Shaping a minibinder against a winged helix-turn-helix regulator

The target is a bacterial winged helix-turn-helix transcriptional regulator: MTKSLVEKVYTYNKALSEPQRIKMMKIICSTEENTICVSDIARILNISQPAATKHLKILCDAGFIKRKRIGSNVFYTEDIATIEDYKKVLEYSFVQGFKPCRFGYDCDNCPYKETCA

The starting minibinder has 69 residues: PSSFERRFREEVRIMIELLEETGDPQEAMERFRERVTGISPVVEGMFAGAALFFSAKEFRRMPRRMLEQ

Predicted starting complex, target first:
Amino acid sequence: MTKSLVEKVYTYNKALSEPQRIKMMKIICSTEENTICVSDIARILNISQPAATKHLKILCDAGFIKRKRIGSNVFYTEDIATIEDYKKVLEYSFVQGFKPCRFGYDCDNCPYKETCA
Amino acid sequence: PSSFERRFREEVRIMIELLEETGDPQEAMERFRERVTGISPVVEGMFAGAALFFSAKEFRRMPRRMLEQ
Repeated sequence: MTKSLVEKVYTYNKALSEPQRIKMMKIICSTEENTICVSDIARILNISQPAATKHLKILCDAGFIKRKRIGSNVFYTEDIATIEDYKKVLEYSFVQGFKPCRFGYDCDNCPYKETCA
Repeated sequence: PSSFERRFREEVRIMIELLEETGDPQEAMERFRERVTGISPVVEGMFAGAALFFSAKEFRRMPRRMLEQ
């Protein structure tokens, strides 16, 4: 199901509001596919594996990265389509300046929710 | 304009200033976090994401257009 612009603005930007998650994205985007697992992230950032897993889940749930199991290993890679969608959403957000809704803020029933800008 | 919009415009103005001073989105973002407290997660994410995926020139252009309205 396609997320509304409002949902995307909230979900995407909240996922990137934590500096550790920004660092994780820099690591993941600069490495080859099927190379980076949670232990690598934890080691590079000097955080616990449970903390790294929690952050990686937030990035996965927002769609910025994909989790892939190969054998006994779980790897993370960036999702290019989501990153490109985010760049568009971000540009629209700045251009529109958070203008008020003309349709009653009922986004679930709004016929314009995907182009709300 | 709403109080959120006024605050957002001020935060944008501060970020543009820092981008011009540093020429580096990551440095600008670090200084922004030191200077501005209580920023909403949405706005912080917008600035951090812009700093991550856009050059300093591209980043400055987007919020400058908003301020000109």

The binder's third helix lies against target residues Asn13, Ile22 and Tyr86, while its first and fourth helices meet target Phe94. Nothing here is measured: all structures and binding effects are computational predictions. Every edit is to the binder, and each design is built on and compared with the best so far, called the reference.

1. Problem: Binder Met66, in the fourth helix, rests on target Phe94. What does Met66Phe do? Solution: Computed binding goes up, and this becomes the reference. The new ring keeps that contact, plausibly offering a firmer aromatic partner. Elsewhere, binder Pro41 reaches target Lys14 and binder Gln69 hydrogen-bonds to target Lys99, while binder Arg33 leaves target Pro19.

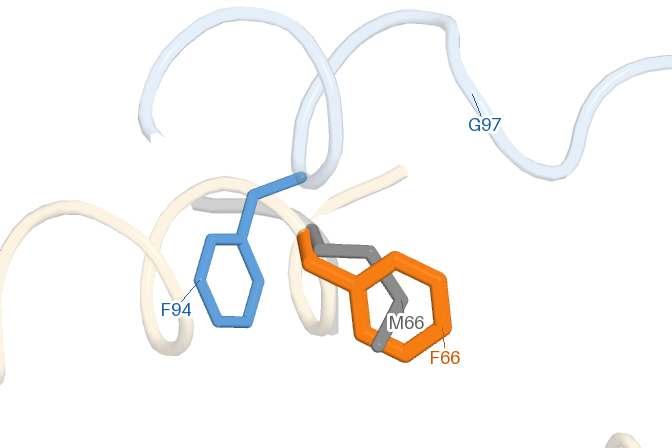
Met66Phe near target Phe94 and Gly97, with the old side chain gray, the new one orange and target residues blue. In every panel, a dashed line is a polar contact in that particular model; some don't hold up in repeat predictions, and the text doesn't count them.

2. Problem: Binder Met46, in the third helix, touches target Asn13, Leu90, Phe94 and Phe98, and binder Phe66 touches target Phe94. How does Met46Val/Phe66Trp fare? Solution: It ranks far lower, with no reliable binding arrangement. Valine may be too short or tryptophan too bulky; the pair cannot be separated.

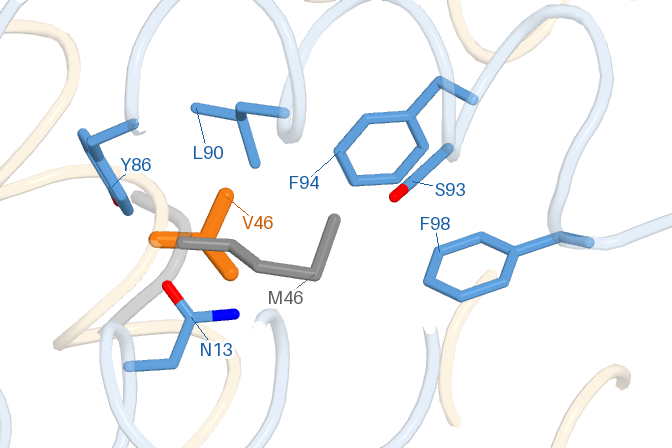
Met46Val with target Asn13, Leu90, Phe94 and Phe98.

3. Problem: Binder Gln26, in the second helix, grazes target Lys26, and terminal Gln69 hydrogen-bonds to target Lys99 and the Phe94 backbone. What about Gln26Gly/Gln69Glu? Solution: The predicted loss is large, and the binder's placement becomes uncertain. Glycine could loosen the helix, or glutamate could miss the amide's ability to donate hydrogen bonds.

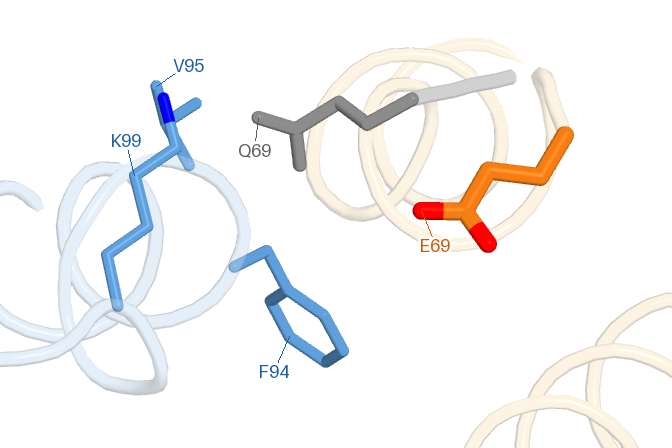
Gln69Glu, laid onto the reference pose, with target Phe94, Val95 and Lys99.

4. Problem: Target Phe94 is brushed by binder Val12, in the first helix, and contacted by binder Phe47, in the third. What follows from Val12Leu/Phe47Val? Solution: Computed binding drops sharply, leaving no trustworthy complex. Removing a ring may open a cavity, though the larger leucine could also be responsible.

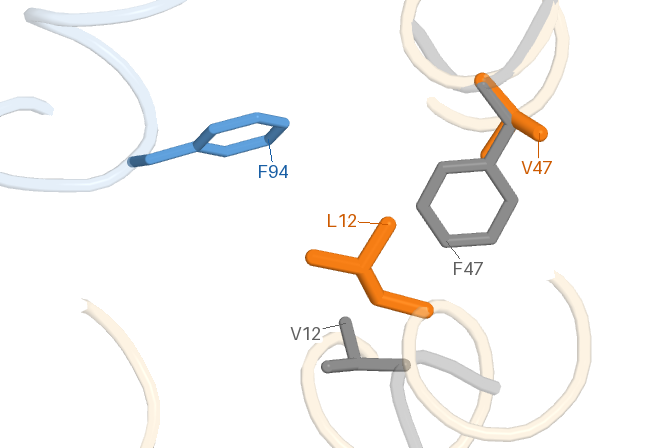
Val12Leu/Phe47Val beside target Phe94.

5. Problem: Binder Met62, in the fourth helix, spans target Leu90, Glu91 and Phe94. What is the effect of Met62Ser? Solution: It is predicted to be very harmful, and no dependable docking emerges. Small, polar serine probably cannot cover this largely nonpolar patch.

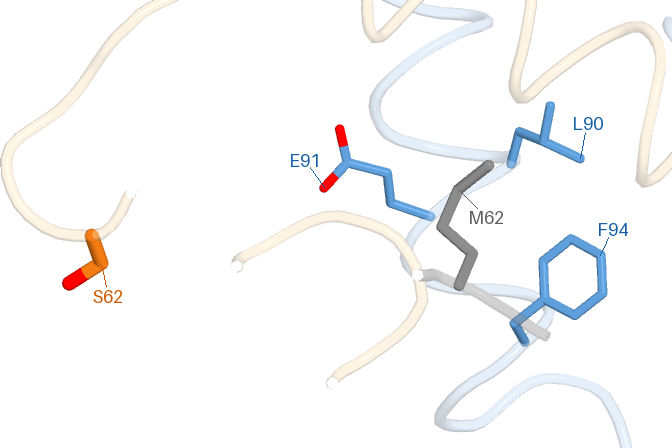
Met62Ser, laid onto the reference pose, with target Leu90, Glu91 and Phe94.

6. Problem: Binder Phe8, in the first helix, sits against target Phe94 and Phe98. How does Phe8Leu compare? Solution: It ranks much lower, without a convincing fit. Leucine is still hydrophobic, so the ring's size or flat shape seems to matter.

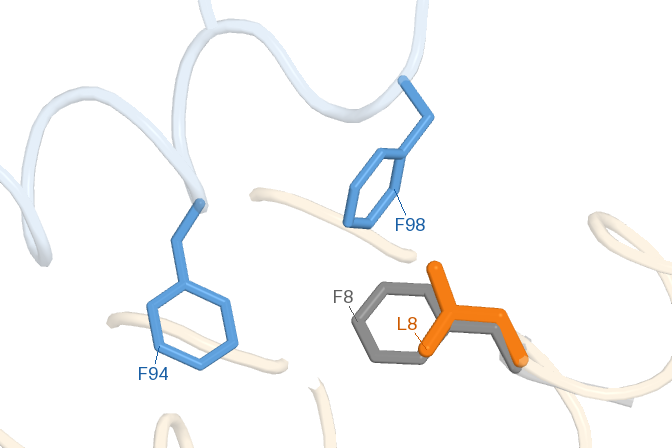
Phe8Leu with target Phe94 and Phe98.

7. Problem: Binder Pro63, in the fourth helix, also touches target Phe94. What happens with Pro63Leu? Solution: A predicted gain makes this the reference. Leucine keeps the contact and may steady the helix by restoring a backbone NH. Binder Phe66 adds target Gly97 and Phe98, and binder Val42 meets target Tyr10, although binder Phe8, Met46 and Met62 each lose a contact.

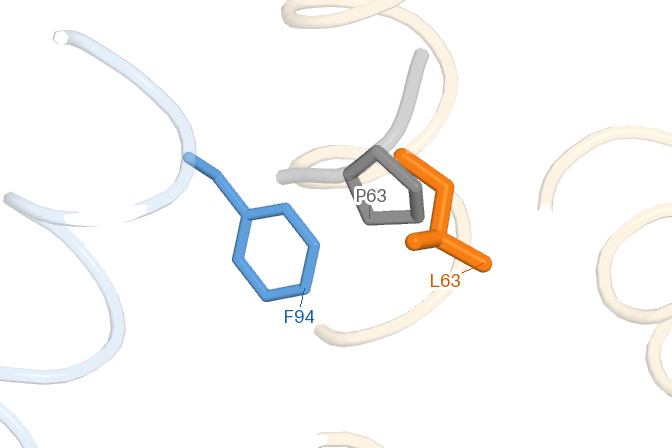
Pro63Leu next to target Phe94.

8. Problem: Binder Phe47 lies against target Phe94. What does Phe47Asp bring? Solution: It is expected to reduce affinity greatly, and the binder finds no clear seat. A charge in hydrophobic surroundings is probably costly. Loss of the ring could explain both this result and design 4.

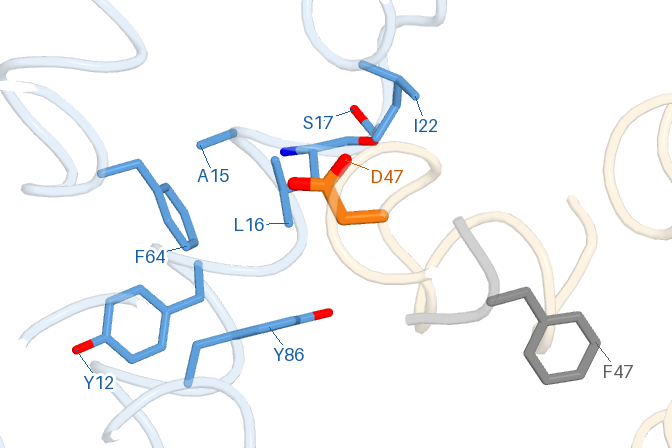
Phe47Asp, laid onto the reference pose, with target residues including Leu16, Ile22 and Tyr86.

9. Problem: In the binder's third helix, Ala50 skims target Tyr86 and Leu90, while Phe53 covers target Ile83, Tyr86 and Lys87. How does Ala50Tyr/Phe53Leu rank? Solution: Far lower, with the binding geometry unresolved. Tyrosine may crowd a tight space, leucine may cover too little, or both.

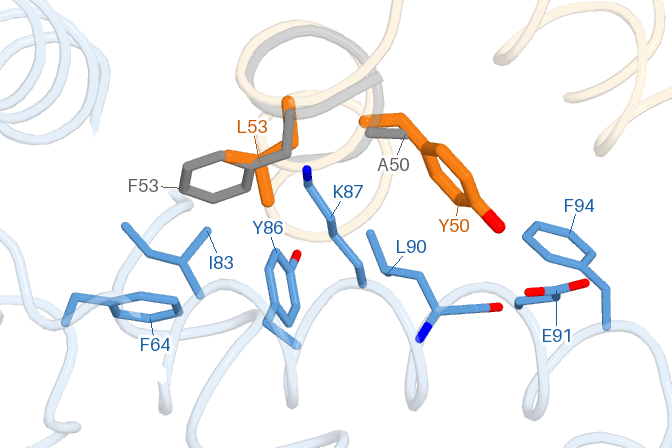
Ala50Tyr/Phe53Leu with target residues including Ile83, Tyr86, Lys87 and Leu90.

10. Problem: Binder Leu52, in the third helix, contacts target Met25 and Lys26. What comes of Leu52Val? Solution: Computed binding goes down steeply. Valine touches target Ile22 and Lys26 but misses Met25, and binder Val42 loses target Tyr10. Shorter reach and valine's poorer fit to helices are plausible causes.

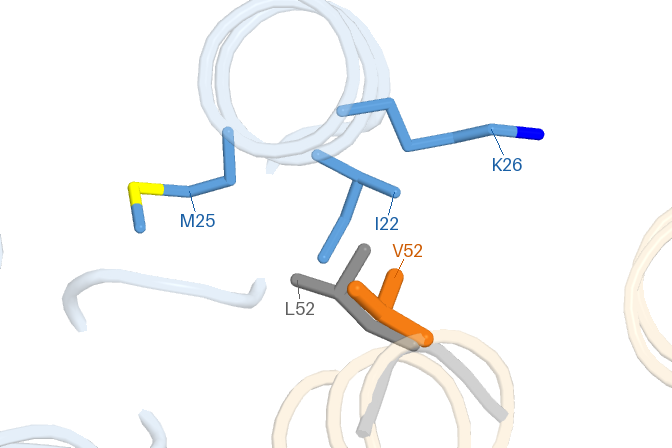
Leu52Val with target Ile22, Met25 and Lys26.

11. Problem: Binder Glu5, in the first helix, leans on target Phe98. What does Glu5Ile change? Solution: The edit is predicted to be harmless but no real help, so the reference stays. Isoleucine keeps the contact, and binder Met46 regains target Phe98. This spot seems to accept either charged or nonpolar side chains.

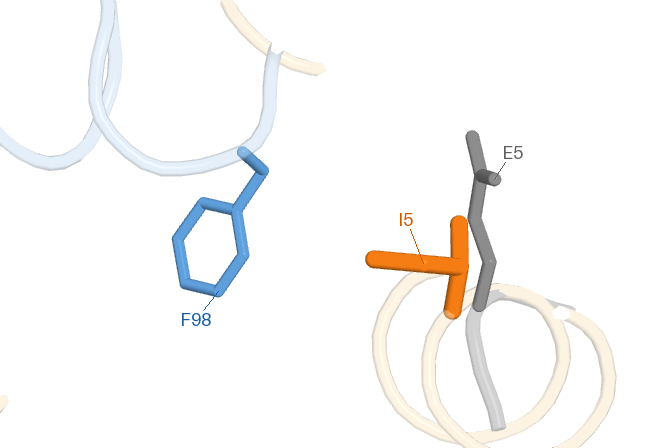
Glu5Ile beside target Phe98.

12. Problem: Binder Pro41, early in the third helix, touches target Lys14. How does Pro41Glu do? Solution: It is expected to enhance affinity and is carried forward. Glutamate contacts both target Lys14 and Ser17. Its negative charge may suit the nearby lysine, although no salt bridge is evident.

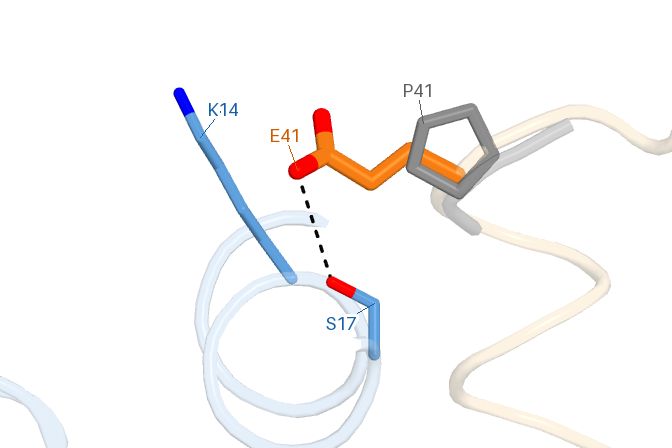
Pro41Glu with target Lys14 and Ser17.

13. Problem: Binder Glu11, in the first helix, has no consistent target contact, while binder Phe66 touches target Phe94, Gly97 and Phe98. What results from Glu11Leu/Phe66Tyr? Solution: The pair ranks higher and becomes the reference. Leu11 stays off the interface, and Tyr66 retains only target Phe94. Binder Phe8 shifts from target Phe98 to Phe94, which binder Phe47 no longer touches. These contacts do not explain the gain, and neither edit can be credited alone.

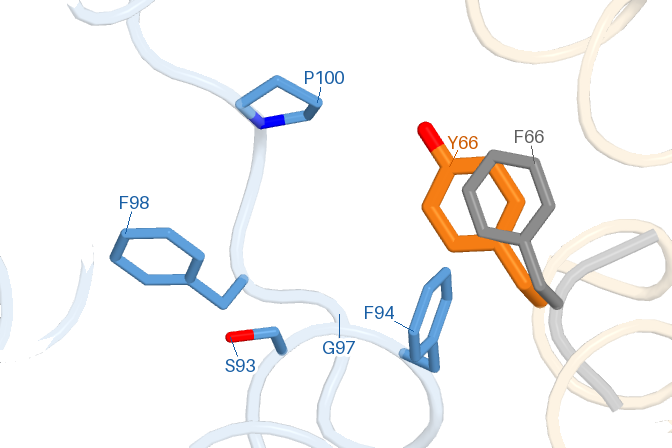
Phe66Tyr with target residues including Phe94, Gly97 and Phe98.

14. Problem: Binder Phe4, in the first helix, touches target Phe98 in the starting design but has no lasting contact in the reference. What does Phe4His do? Solution: Computed binding goes down. Histidine makes no stable contact either, so the interface offers no direct explanation.

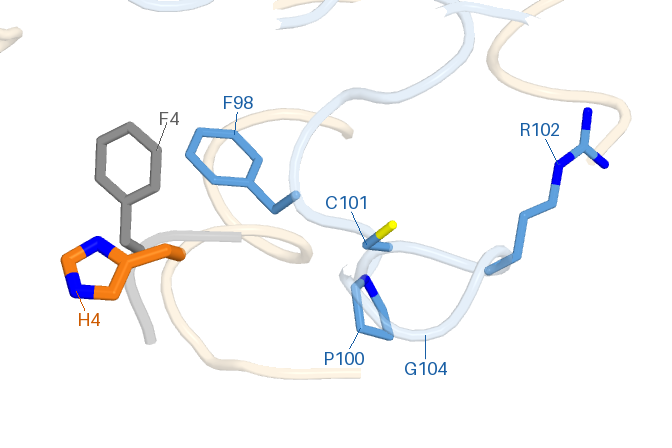
Phe4His near target Phe98, Pro100, Cys101 and Arg102.

15. Problem: At that same binder position, how does Phe4Val compare with the reference? Solution: This is also a predicted loss, again with no regular target contact. Since a polar ring and a small hydrophobe both fall short, phenylalanine may support the binder's fold or make fleeting contacts.

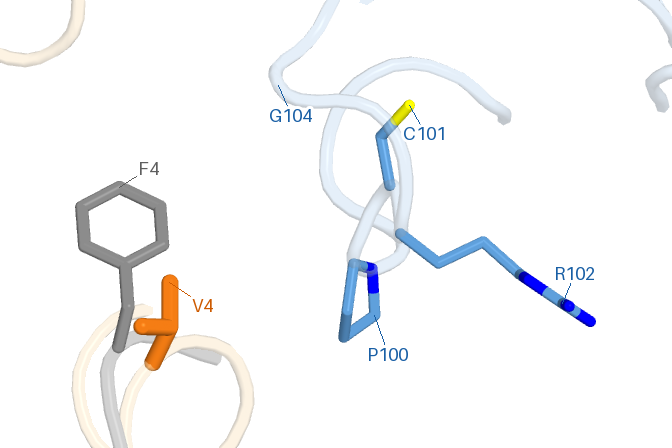
Phe4Val near target Pro100, Cys101, Arg102 and Gly104.

16. Problem: Binder Gly49, in the third helix, lightly touches target Leu16, Ile22, Tyr86 and Leu90. Binder Gln69 hydrogen-bonds to the backbone of target Phe94 and Val95. What about Gly49Leu/Gln69Ser? Solution: The pair is predicted to be severely harmful and yields no credible bound structure. Leucine may not fit where glycine does, or serine may be too short to reach the backbone.

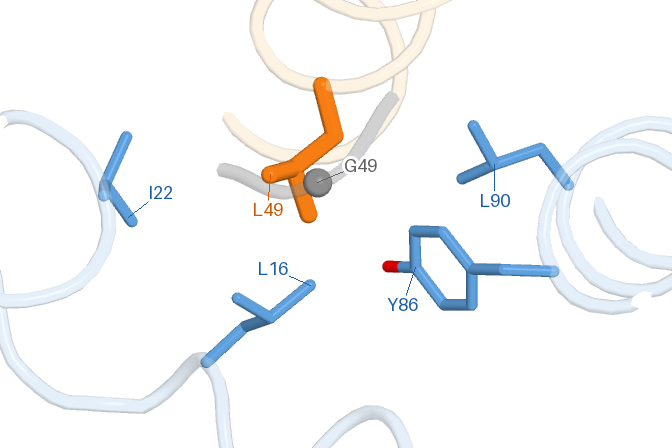
Gly49Leu with target Leu16, Ile22, Tyr86 and Leu90.

17. Problem: Binder Glu41 touches target Lys14, while binder Met46 contacts target Asn13 and Leu90, its backbone hydrogen-bonding to Asn13. How does Glu41Ile/Met46Lys fare? Solution: It ranks far lower. Ile41 only grazes the target. Lys46 adds target Phe94 and a hydrogen bond to the Ser93 backbone, but the Asn13 bond disappears, as do those from binder Gly45 to target Tyr86 and binder Gln69 to target Phe94. Burying lysine's charge may be costly, though losing glutamate could contribute.

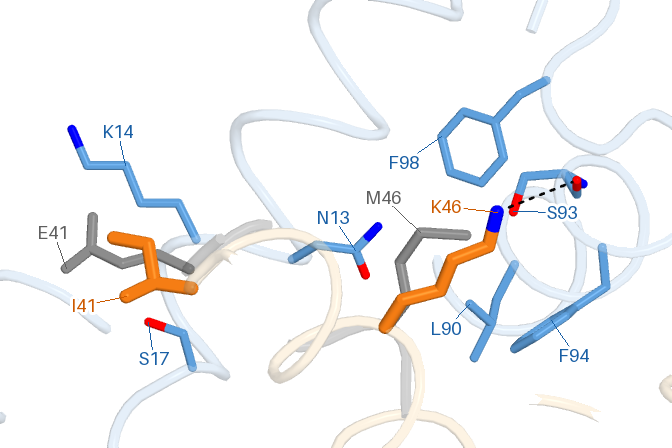
Glu41Ile/Met46Lys with target residues including Asn13, Lys14, Leu90, Ser93 and Phe94.

18. Problem: Binder Phe54, in the loop after the third helix, rests on target Lys87 and Leu90. What is the effect of Phe54Tyr? Solution: Computed binding is essentially unchanged, and the reference stands. Tyrosine keeps both contacts and hydrogen-bonds to the target Lys87 backbone, while binder Met46 trades target Leu90 for Tyr105. The new bond may merely replace one with water.

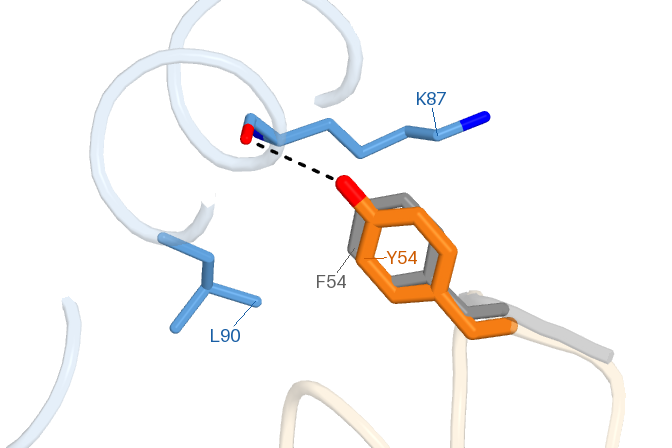
Phe54Tyr with target Lys87 and Leu90.

The best overall is design 13, which differs from the start by Glu11Leu/Pro41Glu/Pro63Leu/Met66Tyr. It ranks far higher than the start, with a confidently predicted interface: PSSFERRFRELVRIMIELLEETGDPQEAMERFRERVTGISEVVEGMFAGAALFFSAKEFRRMLRRYLEQ

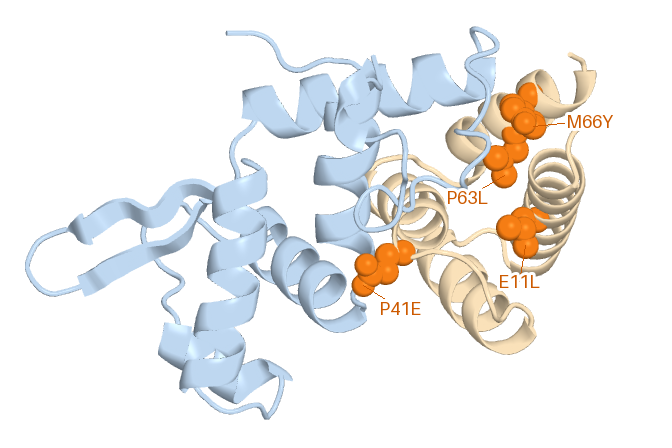
The final complex, with the target pale blue, the binder pale orange and side chains that differ from the start as orange spheres.

The predictions favor surrounding target Phe94 with substantial hydrophobic side chains: phenylalanine at binder position 8, methionine at 62, leucine at 63 and an aromatic ring at 66. Along the third helix, they favor glutamate at 41 near target Lys14 and leucine at 52 reaching target Met25, followed by phenylalanine or tyrosine at 54 over target Lys87 and Leu90.

The best model also keeps binder Met46, Phe53 and Gln69, small residues at 49 and 50, and backbone hydrogen bonds from binder positions 45 and 46 to target Tyr86 and Asn13. Those side chains are changed only in paired edits, so their individual importance is less certain. The predictions disfavor shrinking binder residues 8, 52 and 62, putting a charge at 47, and replacing Phe4 with histidine or valine, even though it has no persistent target contact.